# Designing a minibinder for a MIP18 family-like domain

How can a small helical protein hold a surface made mostly of loops? This site on a MIP18 family-like domain-containing protein mixed aromatic and aliphatic side chains with glutamates and exposed backbone. A partner had to cover the nonpolar groups without stranding the polar ones away from water.

Target sequence: MKSRCQGRLKAGGNIKKSKATREKLLKALKNVPDPELGISIVDLGLVYDVKINQQGQVEVLMTLTTMGCPLFDLIRDPVEATLMKIKGVKNVTVNLTFEPPWSVERMTEEAKVKLGFF

Starting minibinder, 81 residues: LSEEEIRRFFDRELEKNPPFRFMYRHYRYAAQMGEERRREALRDFFRVFIRFLRKDGLDDFSEEEVRRVFERLLDEREENQ

All structures and binding effects described here were computed, and none was measured. Each mutant was made from, and compared with, the best design so far, called the template.

## 1. p.Tyr29Phe

As a result of p.Tyr29Phe, predicted affinity was gained. Tyr29, in the binder's helix 2, had rested against target Met67 and Phe98. Phenylalanine kept those partners and also reached target Thr65 and Thr66. Removing the hydroxyl probably let the ring settle more closely without burying a polar group. This mutant became the template.

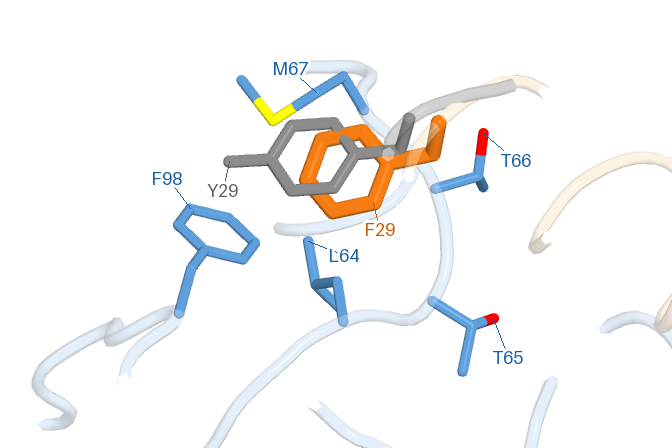
The p.Tyr29Phe change beside target Thr65, Thr66, Met67 and Phe98, with the old side chain gray, the new one orange and target residues blue. Only one of the repeated predictions is pictured each time, with dashes for its possible hydrogen bonds; the discussion ignores those that don't recur across predictions.

## 2. p.Phe22Ser/p.Glu40Tyr/p.Lys55Ser

When p.Phe22Ser/p.Glu40Tyr/p.Lys55Ser was applied, predicted binding weakened severely, and the mutant could not be placed reliably on the target. Binder Phe22, in helix 2, had lain against target Leu37, Thr65 and Trp102. In helix 3, Glu40 had grazed target Pro101, and Lys55 had hydrogen-bonded to the backbone of target Gly116. Replacing a large ring with serine plausibly emptied a nonpolar patch, although no single change could be blamed.

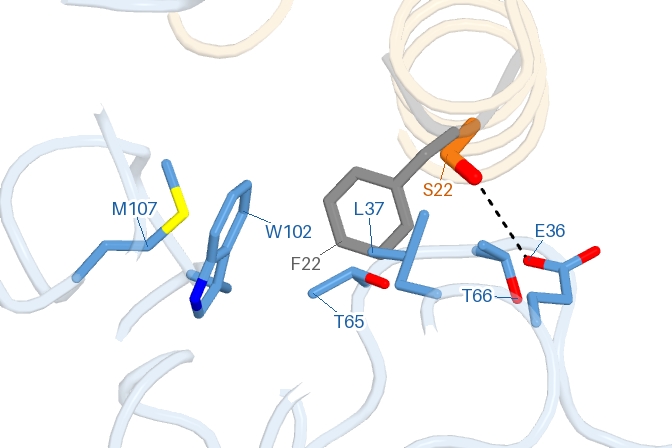
The p.Phe22Ser change near target Leu37, Thr65 and Trp102.

## 3. p.Phe22His/p.Asp44Lys/p.Phe52Leu

Per the model, p.Phe22His/p.Asp44Lys/p.Phe52Leu probably impaired recognition greatly, leaving no dependable bound arrangement. Histidine made binder position 22 more polar. In helix 3, lysine reversed the charge of Asp44, which had touched target Val104 and hydrogen-bonded to its backbone, while leucine replaced a ring lying on target Gly116 and Phe117. Lysine cannot accept hydrogen bonds through its side chain as aspartate does, but these effects were not separated.

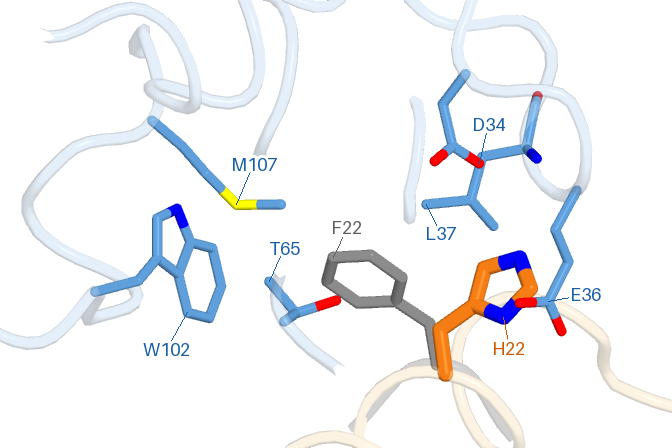
The p.Phe22His change, laid onto the earlier design's pose, near target Leu37, Thr65 and Trp102.

## 4. p.Pro18Phe

In the presence of p.Pro18Phe, modelled binding appeared diminished. Binder Pro18, in helix 2, had only brushed target Glu36 and Leu37. Phenylalanine packed against that leucine, and binder Met33 reached target Phe98, but the salt bridge from binder Arg21 to target Glu36 disappeared. The added packing may not have repaid the loss of that bridge and of proline's backbone rigidity.

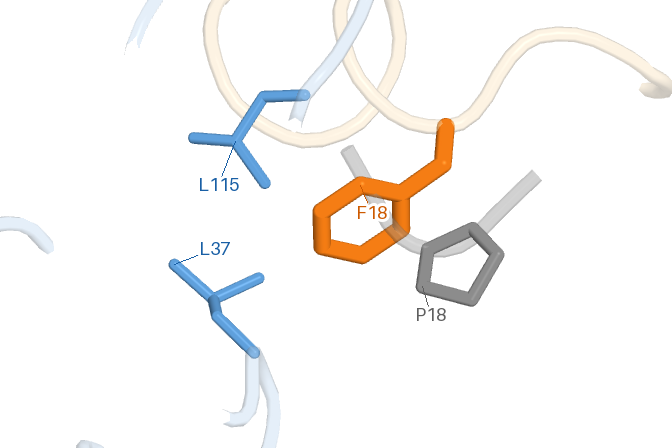
The p.Pro18Phe change near target Leu37 and Leu115.

## 5. p.Lys55Tyr

For the p.Lys55Tyr mutant, predicted affinity fell relative to the template. Binder Lys55 had hydrogen-bonded to the backbone of target Gly116. Tyrosine instead leaned on that glycine and bonded to the backbone of target Phe118, while binder Arg51 gained a bond to the backbone of target Phe117. These contacts did not explain the decline, though a bulky ring may have suited the target's chain end poorly.

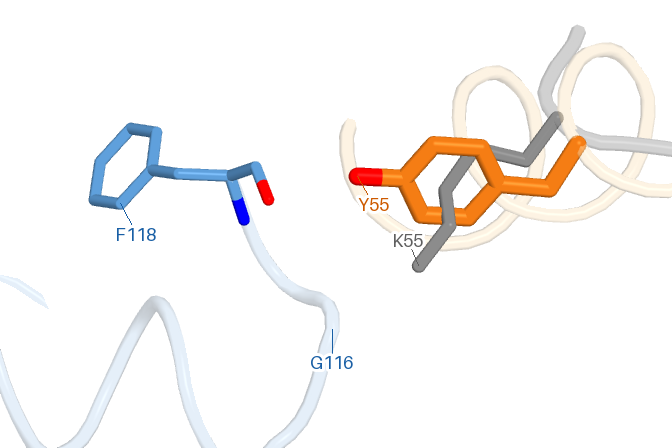
The p.Lys55Tyr change beside target Gly116 and Phe118.

## 6. p.His26Gln

For p.His26Gln, the computed verdict on binding was unfavorable. Binder His26, in helix 2, had touched both target Thr65 and Trp102, whereas glutamine retained only the tryptophan. New contacts from binder Met23 to target Trp102 and binder Met33 to target Phe98 did not compensate. A flat, rigid ring probably filled this space better than a flexible amide.

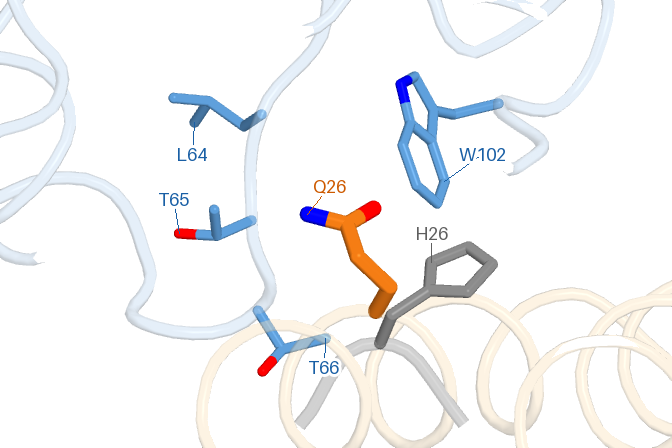
The p.His26Gln change beside target Thr65 and Trp102.

## 7. p.Pro19Gly/p.Arg37His/p.Arg51Lys

With p.Pro19Gly/p.Arg37His/p.Arg51Lys, predicted affinity increased. Binder Pro19, in helix 2, had packed against target Leu37, Leu115 and Phe117. Glycine only skimmed the latter two, and binder Phe22 now reached target Leu115. In helix 3, His37 traded arginine's salt bridge with target Glu99 for a hydrogen bond. It kept the contact with target Pro101 and the bond to the backbone of target Phe98, and added packing against that residue, as did binder Met33. Lys51 gave up arginine's packing and backbone bond at target Phe118, remaining only loosely in touch.

Binder Arg21 also lost its salt bridge, and binder Glu36 came near the like-charged target Glu99. Closer nonpolar packing may have outweighed these costs, but no change could be credited alone. All three entered the template.

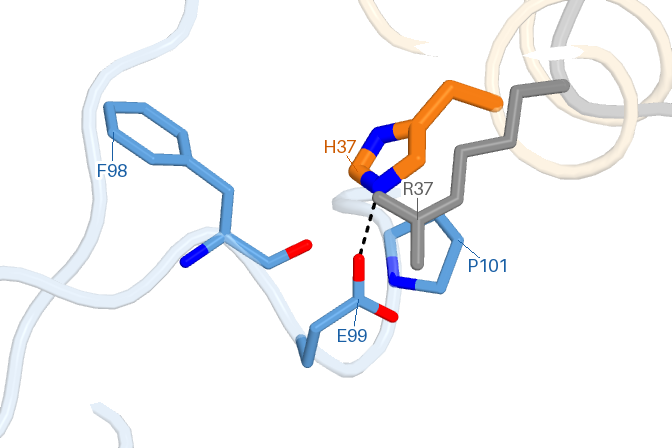
The p.Arg37His change beside target Phe98, Glu99 and Pro101.

## 8. p.Phe22Met

When p.Phe22Met was applied, predicted binding persisted about unchanged. Methionine kept target Leu37 and Leu115, released Thr65 and Trp102, and picked up Phe117. Binder Met23 meanwhile exchanged target Val104 for Trp102. A flexible nonpolar chain apparently could substitute for the ring, but the template retained Phe22.

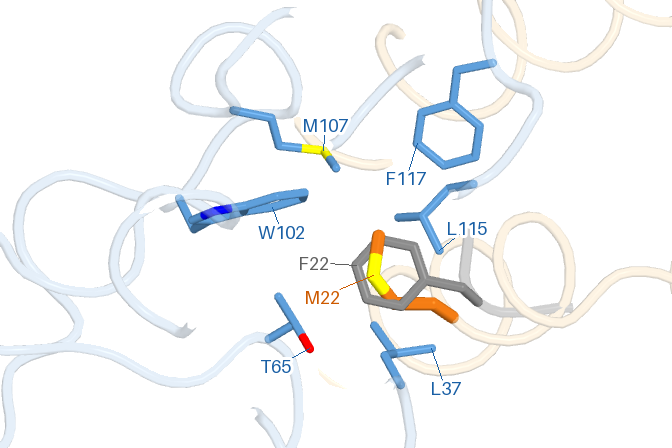
The p.Phe22Met change among target Leu37, Thr65, Trp102, Leu115 and Phe117.

## 9. p.Gly19Ser

Per the model, p.Gly19Ser probably impaired recognition. Where glycine had made only glancing contact, serine packed against target Leu115 and Phe117 and hydrogen-bonded to the leucine's backbone. However, binder Phe22 lost target Leu115, and binder Glu40 lost target Pro101. Even a small side chain here may have displaced more useful contacts, so the extra hydrogen bond was no guarantee of progress.

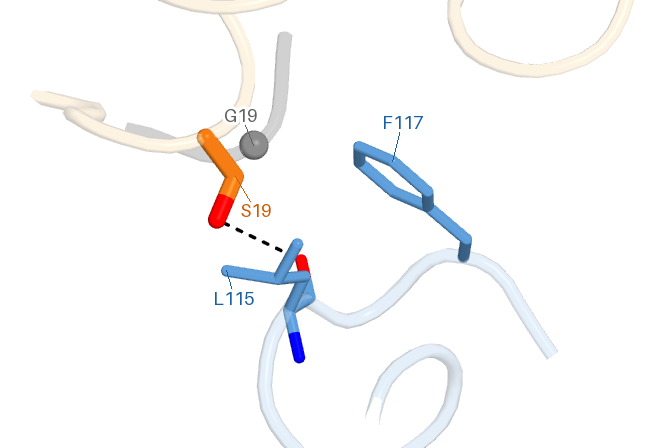
The p.Gly19Ser change beside target Leu115 and Phe117.

## 10. p.Lys55Thr

In the presence of p.Lys55Thr, modelled binding appeared essentially unaffected. The shorter threonine lost lysine's bond to the backbone of target Gly116 and found no lasting partner. That bond was probably worth little, as is common where water competes for the same groups. The template kept Lys55.

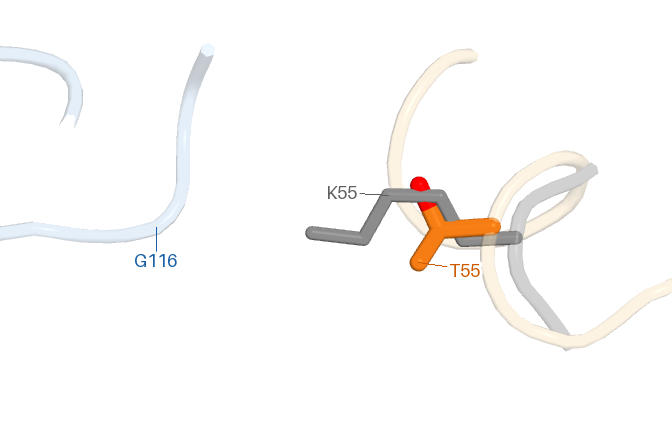
The p.Lys55Thr change near target Gly116.

## 11. p.Phe22Leu

For the p.Phe22Leu mutant, predicted affinity stayed about level. Leucine held target Leu37 and Thr65 and exchanged Trp102 and Leu115 for Met107. Binder Met23 took up target Trp102, and binder Gly19 formed a backbone-to-backbone hydrogen bond with target Leu115. Conversely, binder Glu36 left target Pro101, and binder Phe52 left target Gly116. The gains and losses seemed to balance, and the change was not adopted.

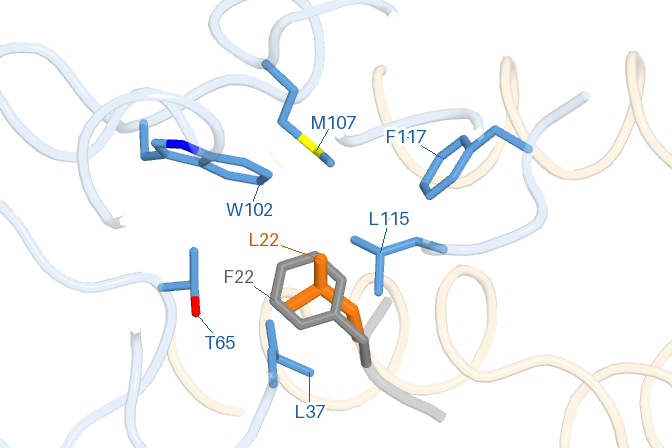
The p.Phe22Leu change among target Leu37, Thr65, Trp102, Met107 and Leu115.

## 12. p.Phe22Ile/p.Met23Glu/p.Met33Ile

For p.Phe22Ile/p.Met23Glu/p.Met33Ile, the computed verdict was strongly unfavorable, and no credible complex emerged. All three positions lay in binder helix 2. Phe22 had filled the patch around target Leu37 and Trp102, Met23 had covered target Val104 and Phe117, and Met33 had touched target Phe98. A carboxylate facing nonpolar groups was a likely liability, but the isoleucines, whose β-branching suits helices less well, could also have contributed.

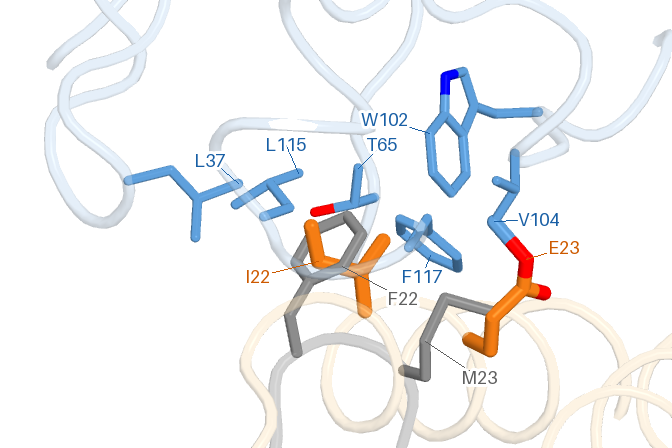
The p.Phe22Ile/p.Met23Glu changes near target Leu37, Trp102, Val104 and Phe117.

## 13. p.Glu40Ile

As a result of p.Glu40Ile, predicted affinity was gained. Binder Glu40 had packed against target Pro101 and Ser103 and hydrogen-bonded to the serine. Isoleucine preserved the packing, while binder Arg43 took over hydrogen bonding to that serine. A hydrocarbon side chain probably suited the proline ring better and removed a negative charge facing an acidic stretch of the target. This mutant became the template.

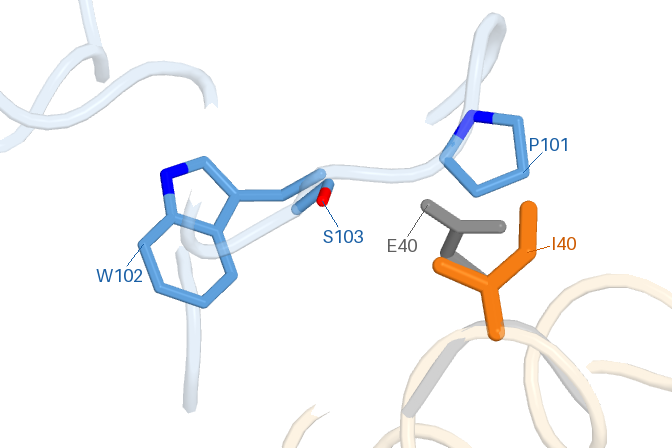
The p.Glu40Ile change beside target Pro101, Trp102 and Ser103.

## 14. p.Arg47Ser/p.Phe52His/p.Lys55Ser

When p.Arg47Ser/p.Phe52His/p.Lys55Ser was applied, predicted binding held roughly steady. In binder helix 3, Ser47 lost arginine's salt bridge with target Glu105, and Ser55 lost lysine's bonds to the backbone of target Gly116 and Phe118. His52 replaced packing on target Gly116 and Phe117 with a bond to the glycine's backbone. Binder His37 also stopped packing against target Phe98. So much loss with so little effect suggested that these contacts were secondary. The template was retained.

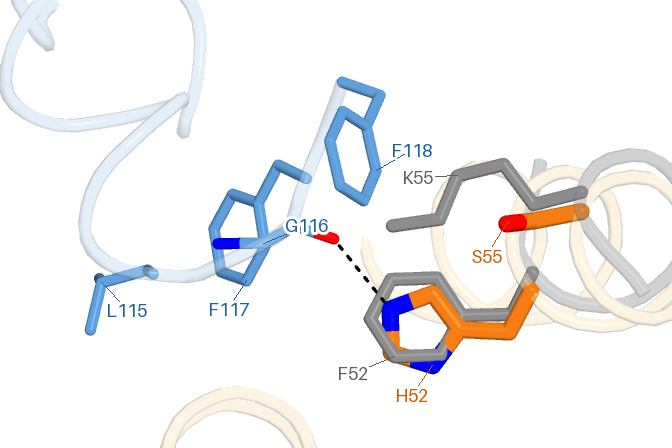
The p.Phe52His/p.Lys55Ser changes near target Gly116, Phe117 and Phe118.

## 15. p.Glu36Asp/p.Val48Ile/p.Phe52Ala

Per the model, p.Glu36Asp/p.Val48Ile/p.Phe52Ala probably left recognition intact. Binder Asp36, in helix 3, avoided glutamate's close approach to target Glu99 but scarcely reached target Pro101. Ile48 covered target Phe117, as valine had. Ala52 no longer reached target Gly116 or Phe117, and binder Lys55 lost its bond to that glycine. Either the ring at position 52 mattered little or relief of charge repulsion offset its removal. None of these changes was kept.

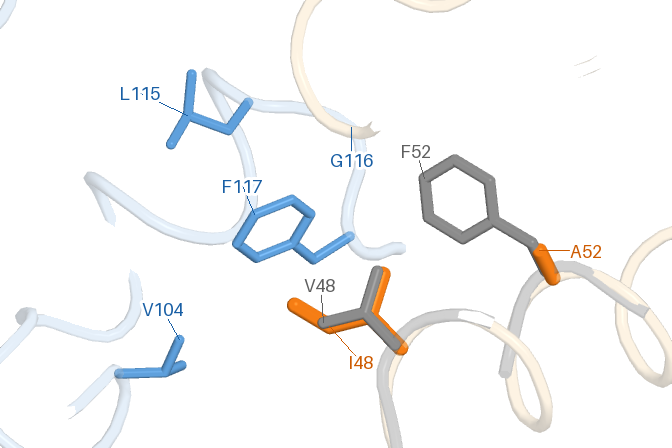
The p.Val48Ile/p.Phe52Ala changes near target Gly116 and Phe117.

## 16. p.Phe22Leu

With p.Phe22Leu, now on the template carrying Ile40, modelled binding again appeared unaffected. Leucine kept target Leu37 and Thr65 but not Trp102 or Leu115, and binder His37 lost its packing against target Phe98. The repeated result suggested that position 22 needed nonpolar bulk more than an aromatic ring. Phe22 stayed.

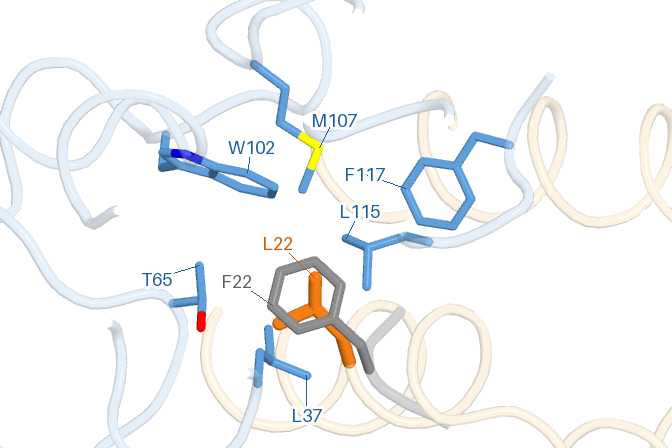
The p.Phe22Leu change near target Leu37, Thr65, Trp102 and Leu115.

## What the predictions favored

The best design was mutant 13, which carried p.Pro19Gly/p.Tyr29Phe/p.Arg37His/p.Glu40Ile/p.Arg51Lys. It was predicted to bind far better than the starting design, with a confidently modelled interface.

Final sequence: LSEEEIRRFFDRELEKNPGFRFMYRHYRFAAQMGEEHRRIALRDFFRVFIKFLRKDGLDDFSEEEVRRVFERLLDEREENQ

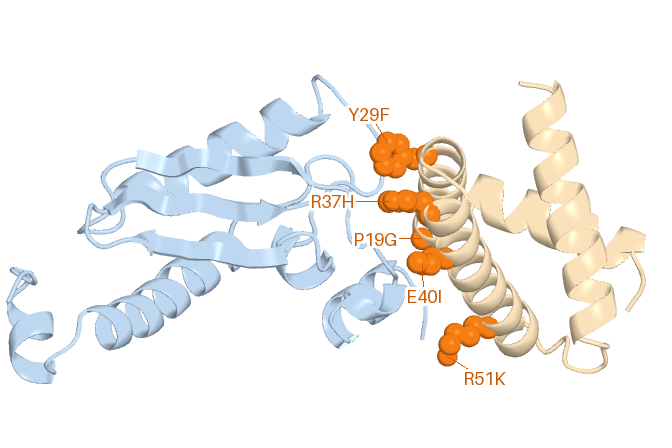
The final complex, with the target pale blue, the binder pale orange and side chains that differ from the start shown as orange spheres.

In binder helix 2, the predictions favored phenylalanine at position 29 against target Met67 and Phe98, histidine at 26 against target Thr65 and Trp102, and a sizable nonpolar residue at 22 against target Leu37, whether phenylalanine, leucine or methionine. Binder Met23 covered target Val104 and Phe117, and glycine was preferred to serine at 19.

In helix 3, they favored isoleucine at 40 over target Pro101, with binder Arg43 and Asp44 hydrogen-bonding to target Ser103. Binder His37 met target Phe98 and Glu99, although its benefit was never isolated. Binder positions 47, 52 and 55 appeared more forgiving, with 47 and 52 varied only in combinations.

The predictions argued against bulky rings at binder positions 18 and 55, and against glutamine at 26. Polar residues at 22, glutamate at 23 and lysine at 44 also warranted caution, having appeared only in combinations that fared very badly. Overall, close nonpolar packing against the target's loops was favored over extra hydrogen bonds near its chain end.